Antibody Fv variants against ribosomal protein bS18

The target was small ribosomal subunit protein bS18 from Actinomycetes: MSPRRADRKPLKPRPNPLDQAGITYIDYKDVGLLRTFLSDRGKIRSRRVTRVTVRQQRQLARAVKNAREMALLPYAPR

Starting Fv, numbered sequentially along each chain: VH: QVQLVESGGGVVQPGRSLRLSCAASGFTFSDFSMHWVRQAPGKGLEWVAVITGVQGLKYSVDSVKGRFTISRDNSKNTLFLQMNSLRAEDTAVYYCAKEDAESEWGIAFGVWGQGTTVTVSS VL: QSVLTQPPSVSAAPGQKVTISCSGSSSDDGDYAVSWYQQLPGTAPKLLIYDNNKRPSGIPDRFSGSKSGTSTTLGITGLQTGDEADYYCGTWDVFPMAFVFGGGTKLTVL

Structure prediction before any mutation:
Amino acid sequence: MSPRRADRKPLKPRPNPLDQAGITYIDYKDVGLLRTFLSDRGKIRSRRVTRVTVRQQRQLARAVKNAREMALLPYAPR
Amino acid sequence: QVQLVESGGGVVQPGRSLRLSCAASGFTFSDFSMHWVRQAPGKGLEWVAVITGVQGLKYSVDSVKGRFTISRDNSKNTLFLQMNSLRAEDTAVYYCAKEDAESEWGIAFGVWGQGTTVTVSS
Amino acid sequence: QSVLTQPPSVSAAPGQKVTISCSGSSSDDGDYAVSWYQQLPGTAPKLLIYDNNKRPSGIPDRFSGSKSGTSTTLGITGLQTGDEADYYCGTWDVFPMAFVFGGGTKLTVL
């Protein structure tokens, strides 16, 4: 059993965007969500700015890759 | 043709509740994040909240957190804003807004409703 | 949350060109895409520019957008009296997950 998750306090006053939403999965078809993490050059924003975890950053990267492969997002601009 | 029609505005006393609706047509509603944007009399635009289309994730401006809840019913092509504990500063025209389909990198509001007026006064 | 700064007003004569600036805070890993909105008196806003410099269908090419660093500019050429309106820039801010509008610029066509 893992009661420690229920007992942990946030270290900061505001949870990161993905913890705030309480999700465990990022659906690549949710293009509006994916765009909120992109710069005006089409790059996924760094964890320094978004404060997402390493695992969440990997999930974002996979979802963005899948969205590009499915033609839901363009590849980075020239 | 894409169309958004808001309803549910009115005059209410502080502390009361209202529920706004936005009827959407002319596009696949569930594919798009939907937003509420408000404008107090004589003031600029203020973004209020978003709900994503696929996963239904919700985010809102700090001034309404804990009081307002955005929601959607994809089977009825309808967006909602439940506004509880209303304050005088919530007085505004409330617009329903659809994210632009052609935006590649950012969030932009390509279609707006005509707005519904909420007045909070004693 | 980021602040977007616009001049409160600008004016120019019919047929002239005007620019409206929108300045934001820098980000560690680049800037967010900016969009521009026109609000005619008594009406809902209308999208003029998305992704810094792109026009949606139906927006004439005398409306243009550009970006340099954290500063974005809306340009309007061939000013018409019907362009008299409030103009807003806007951008997404990933922390705290909110959209931010500039304070608006009132354009007067003299």

Every structure and effect on binding described here was computed, and none was measured.

The first design was VH Q55H/W105N. In CDR-H2, Q55 hydrogen-bonded to target Y25, D27 and D30, while W105 in CDR-H3 lay against target D40, G42, P74, A76 and P77. The pair was predicted to be very harmful, leaving the starting Fv as the incumbent. The complex could not be modelled reliably, and neither change could be singled out.

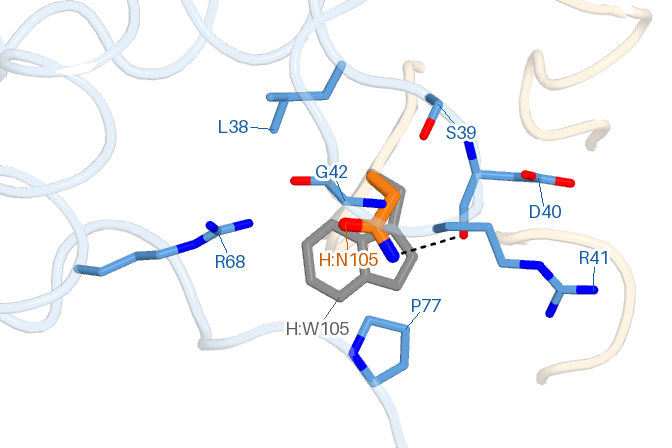
VH W105N near target D40, G42 and P77, with the old side chain gray, the new one orange and target residues blue. Here and below, any dashes link polar atoms that lie close in one sampled model; the discussion ignores those that don't recur across predictions.

VL V94I enlarged a CDR-L3 residue that touched target F37 and T50. It was predicted to be harmless but was not kept. Isoleucine met the same partners, suggesting room for an extra methyl group but no use for it.

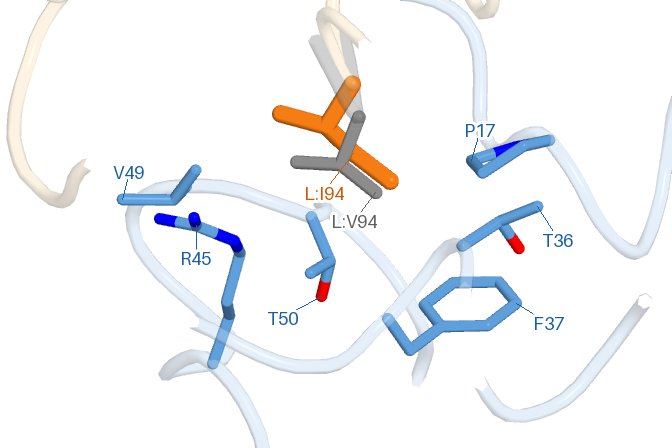
VL V94I beside target F37, V49 and T50.

VH W105Y replaced the tryptophan spanning the target loops around D40 and P77. Predicted affinity was essentially unchanged, and the incumbent stayed. Tyrosine touched target L38, D40, G42 and P77, so a smaller aromatic ring apparently sufficed.

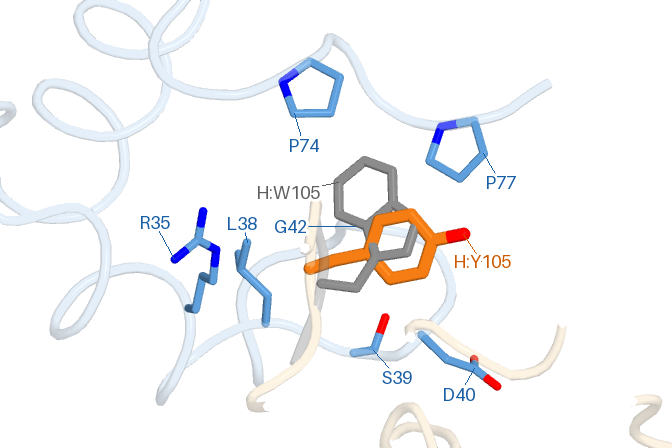
VH W105Y with target L38, D40, G42 and P77.

VH Y59I/W105Q changed that tryptophan along with a CDR-H2 tyrosine, which rested on target P17 and Q20 and hydrogen-bonded to the P17 backbone. The result was a predicted loss. Isoleucine made no lasting contact, and glutamine reached only target D40 and P77. Losing either ring could have been responsible.

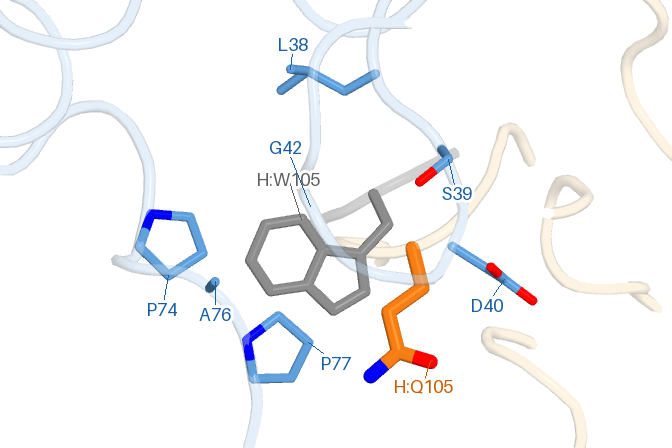
VH W105Q with target D40, G42, P74 and P77.

VH Y59L altered only the tyrosine at target P17 and Q20. It was expected to reduce affinity. Leucine merely grazed target P17 and had no hydroxyl to offer its backbone. As with isoleucine, an aliphatic side chain probably lacked the reach and hydrogen bonding that suit this site.

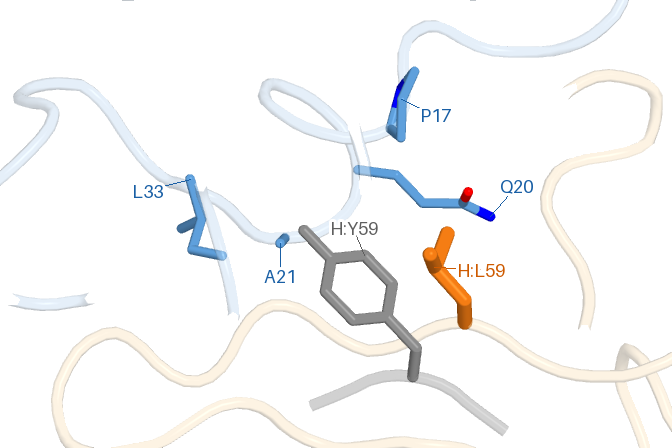
VH Y59L near target P17, Q20 and A21.

VL Y32N/M97F changed a CDR-L1 tyrosine lying against target R45 and a CDR-L3 methionine touching target P17. This design was expected to enhance affinity and became the incumbent. Asparagine hydrogen-bonded to target R45, and phenylalanine contacted target P17, T36 and F37, while VL V94 shifted from target F37 and T50 to V49. The new polar bond, fuller hydrophobic packing or both may have contributed.

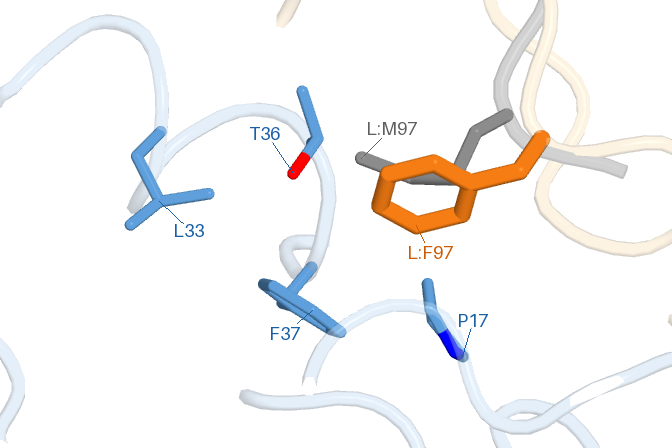
VL M97F among target P17, L33, T36 and F37.

VL D31K/A33K put two positive charges into CDR-L1. D31 had formed a salt bridge with target R45, touched target S39 and bonded through its backbone to target D40 and R45. VL A33 had rested on target D40. The pair was expected to hurt. Both lysines bonded to the target D40 backbone, but the links from VL position 31 to target R45 vanished, as did the bond from VL N52 to target D40. Added positive charge probably suited this arginine-rich surface poorly.

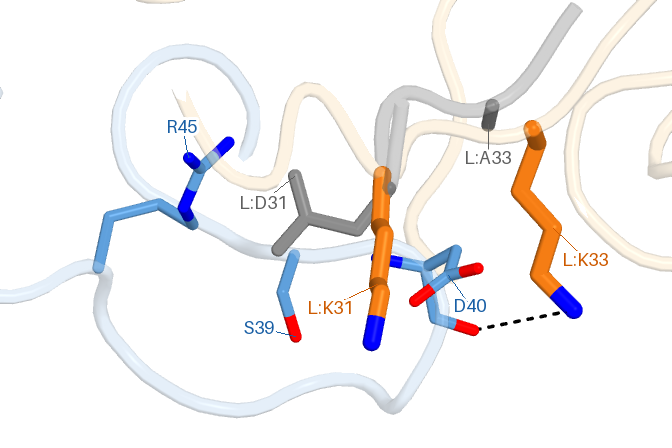
VL D31K/A33K beside target S39, D40 and R45.

VL F97L removed the ring seated against target P17, T36 and F37. A large predicted loss followed. Leucine only brushed target P17, T36, V49 and T50, and VH V54 lost its packing against target D27, K29 and D30. Hydrophobicity alone seemed insufficient, perhaps because the broad ring helped seat the whole Fv.

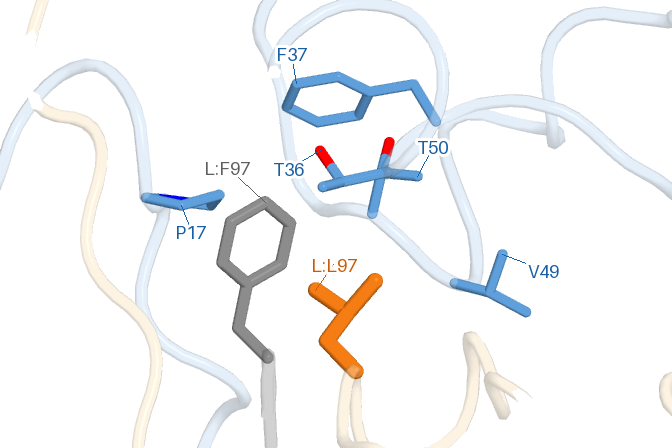
VL F97L with target P17, T36, F37, V49 and T50.

VH Q55T/W105Y changed the glutamine bonded to target Y25, D27 and D30 and the tryptophan covering target D40, G42 and P74 through P77. It was predicted to be harmless, without displacing the incumbent. Threonine gave up target Y25 and D27 but added a side-chain bond to D30, which may have compensated. Tyrosine retained target D40, G42 and P77.

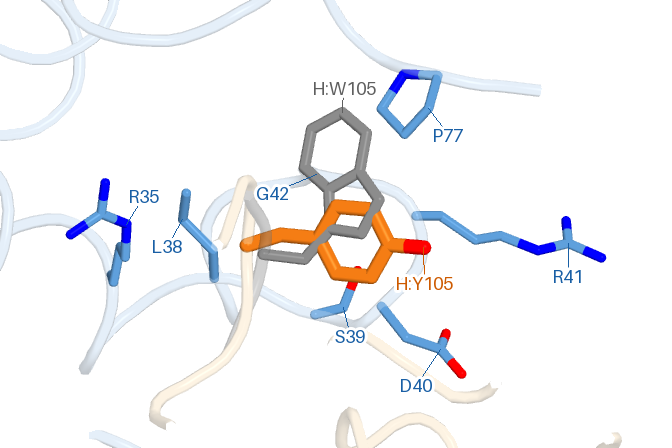
VH W105Y near target D40, R41, G42 and P77.

VH L57S with VL F97R made two hydrophobic positions polar. The leucine had contacted target A21, I23 and L33, and the phenylalanine target P17, T36 and F37. The design was expected to reduce affinity sharply. No trustworthy arrangement of the complex emerged, so lost nonpolar packing at either site was only a plausible explanation.

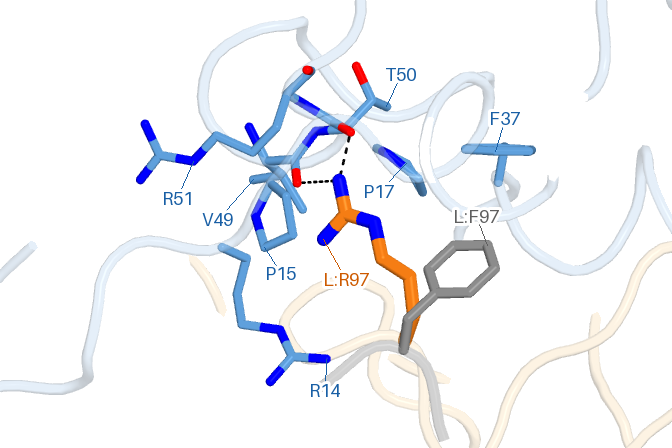
VL F97R near target R14, P17, F37 and R51.

VH Q55F replaced the amide that bonded to the backbone of target Y25 and D27. It was predicted to be very harmful. Phenylalanine lay against both residues without hydrogen bonding. Elsewhere, VL D31 lost its salt bridge to target R45 and approached the like charge of target D40. Given the earlier tolerance of threonine, this position likely needed a polar group.

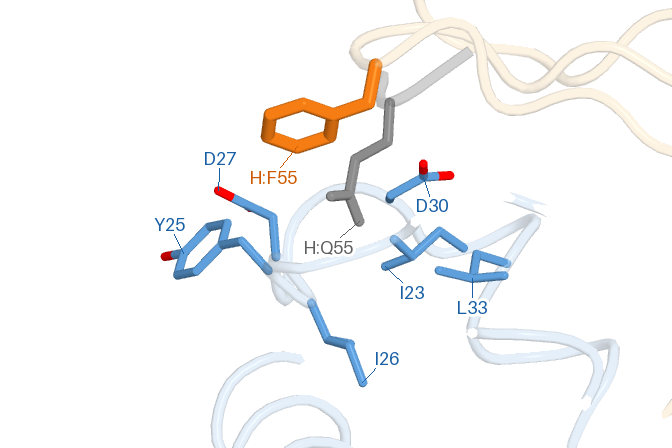
VH Q55F beside target Y25, D27 and D30.

VL F95G removed a CDR-L3 side chain that leaned on target R14. This brought a predicted gain, and the design became the incumbent. The glycine backbone hydrogen-bonded to target R51. CDR-L1 also rearranged: VL S27 and D29 took over polar contacts with target R45 from VL D31, and VL D28 settled against target R48. Lower bulk or greater backbone freedom may have let both loops fit better.

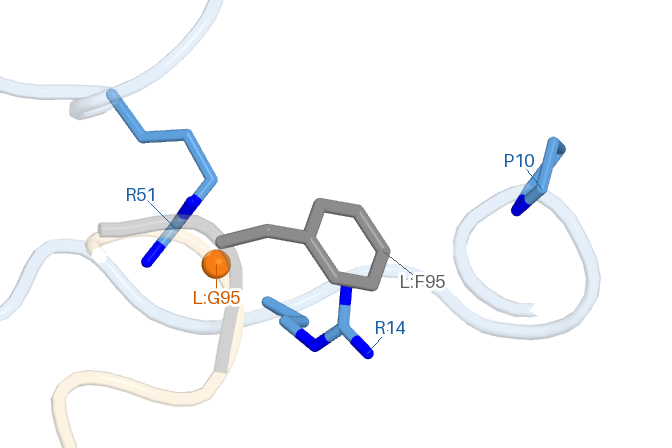
VL F95G with target P10, R14 and R51.

VL D28T/F97D changed the aspartate salt-bridged to target R48 and the ring against target P17, T36 and F37. The predicted loss was large. The model gave no dependable placement, although losing a charge pair and putting a carboxylate on a nonpolar patch could both have been costly.

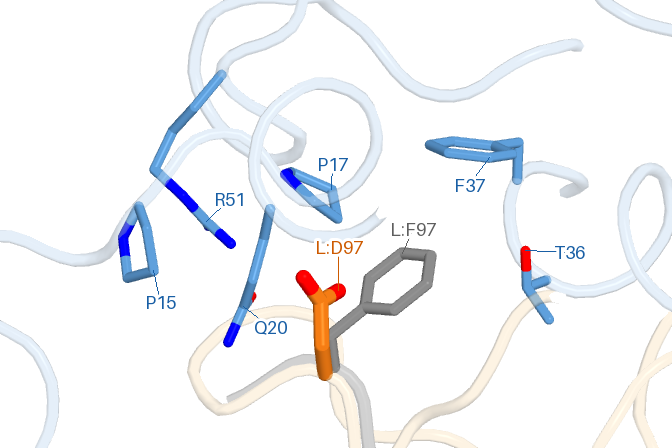
VL F97D, laid onto the earlier design's pose, near target P17, T36 and F37.

VL W92L replaced a CDR-L3 tryptophan that pressed against target T36 and hydrogen-bonded to its backbone. This single change was expected to hurt badly. Its new contacts could not be assigned with confidence, but leucine lacks both the broad face and the NH donor of the indole, and either may have mattered.

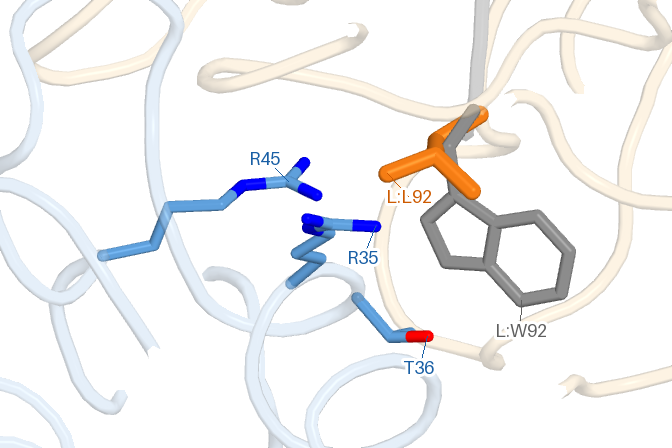
VL W92L near target R35, T36 and R45.

VH Q55T/W105Y was then applied to the incumbent carrying VL G95. Here VH Q55 still bonded to target Y25, D27 and D30, whereas VH W105 touched only target G42. The pair was predicted to be harmful in this background. Threonine again bonded to target D30, and tyrosine contacted target R41, G42, P74 and P77 and bonded to the Y75 backbone. VL D28 lost its packing against target R48, but the contacts did not clearly explain the different outcome.

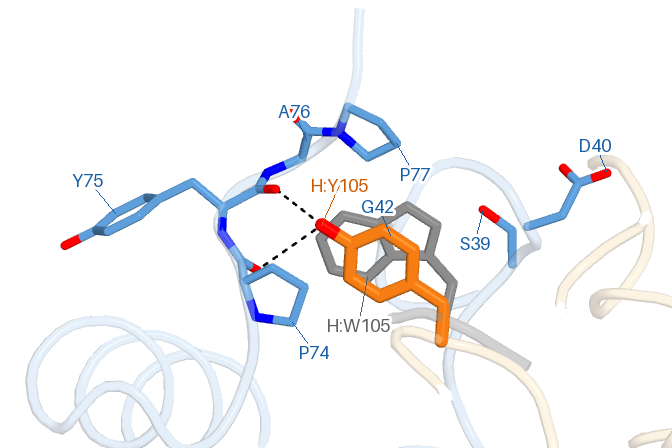
VH W105Y with target G42, P74, Y75 and P77.

VL P56A changed a CDR-L2 residue with no persistent target contact. It was predicted to be harmless and was not carried forward. Alanine likewise stayed out of the interface. VL D28 lost its packing against target R48 here too, suggesting that this contact alone mattered little.

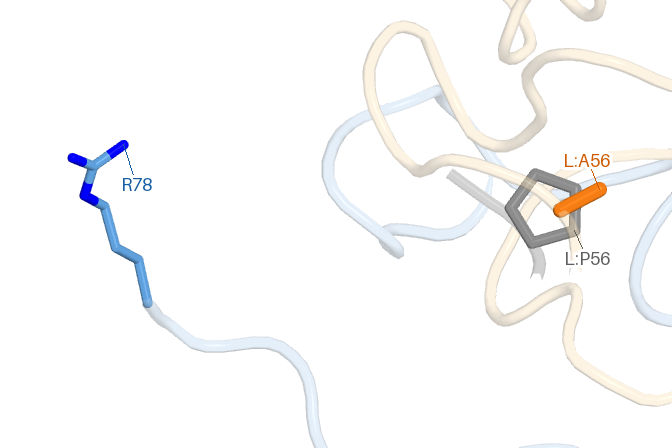
VL P56A with target R78.

The best design carried VL Y32N/F95G/M97F, a large predicted gain over the start: VH: QVQLVESGGGVVQPGRSLRLSCAASGFTFSDFSMHWVRQAPGKGLEWVAVITGVQGLKYSVDSVKGRFTISRDNSKNTLFLQMNSLRAEDTAVYYCAKEDAESEWGIAFGVWGQGTTVTVSS VL: QSVLTQPPSVSAAPGQKVTISCSGSSSDDGDNAVSWYQQLPGTAPKLLIYDNNKRPSGIPDRFSGSKSGTSTTLGITGLQTGDEADYYCGTWDVGPFAFVFGGGTKLTVL

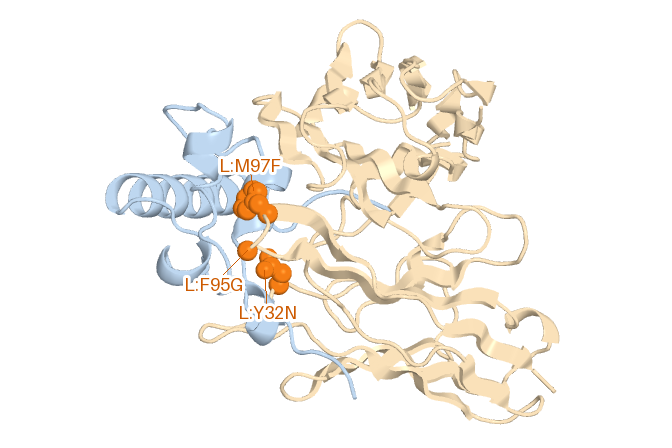
The final complex, with the target pale blue, the binder pale orange and side chains that differ from the start as orange spheres.

Overall, the predictions favored aromatic residues around target P17, T36 and F37: phenylalanine at VL 97, and tryptophan at VL 92 and tyrosine at VH 59, both of which also bonded to the target backbone. They favored glycine over phenylalanine at VL 95 and a hydrogen-bonding side chain at VH 55, most dependably glutamine. The best design met target R45 and R48 with polar and acidic residues at VL S27, D28, D29 and N32, and kept hydrophobic VH L57 against target A21, I23 and L33, although none of these was tested alone.

VL V94I, VL P56A and VH W105Y on its own were tolerated without predicted benefit. The predictions argued against leucine at VH 59, VL 92 or VL 97, and against phenylalanine at VH 55. Less certainly, because the evidence came from paired changes, they also argued against a charge at VL 97, lysines at VL 31 and 33, and amide side chains at VH 105.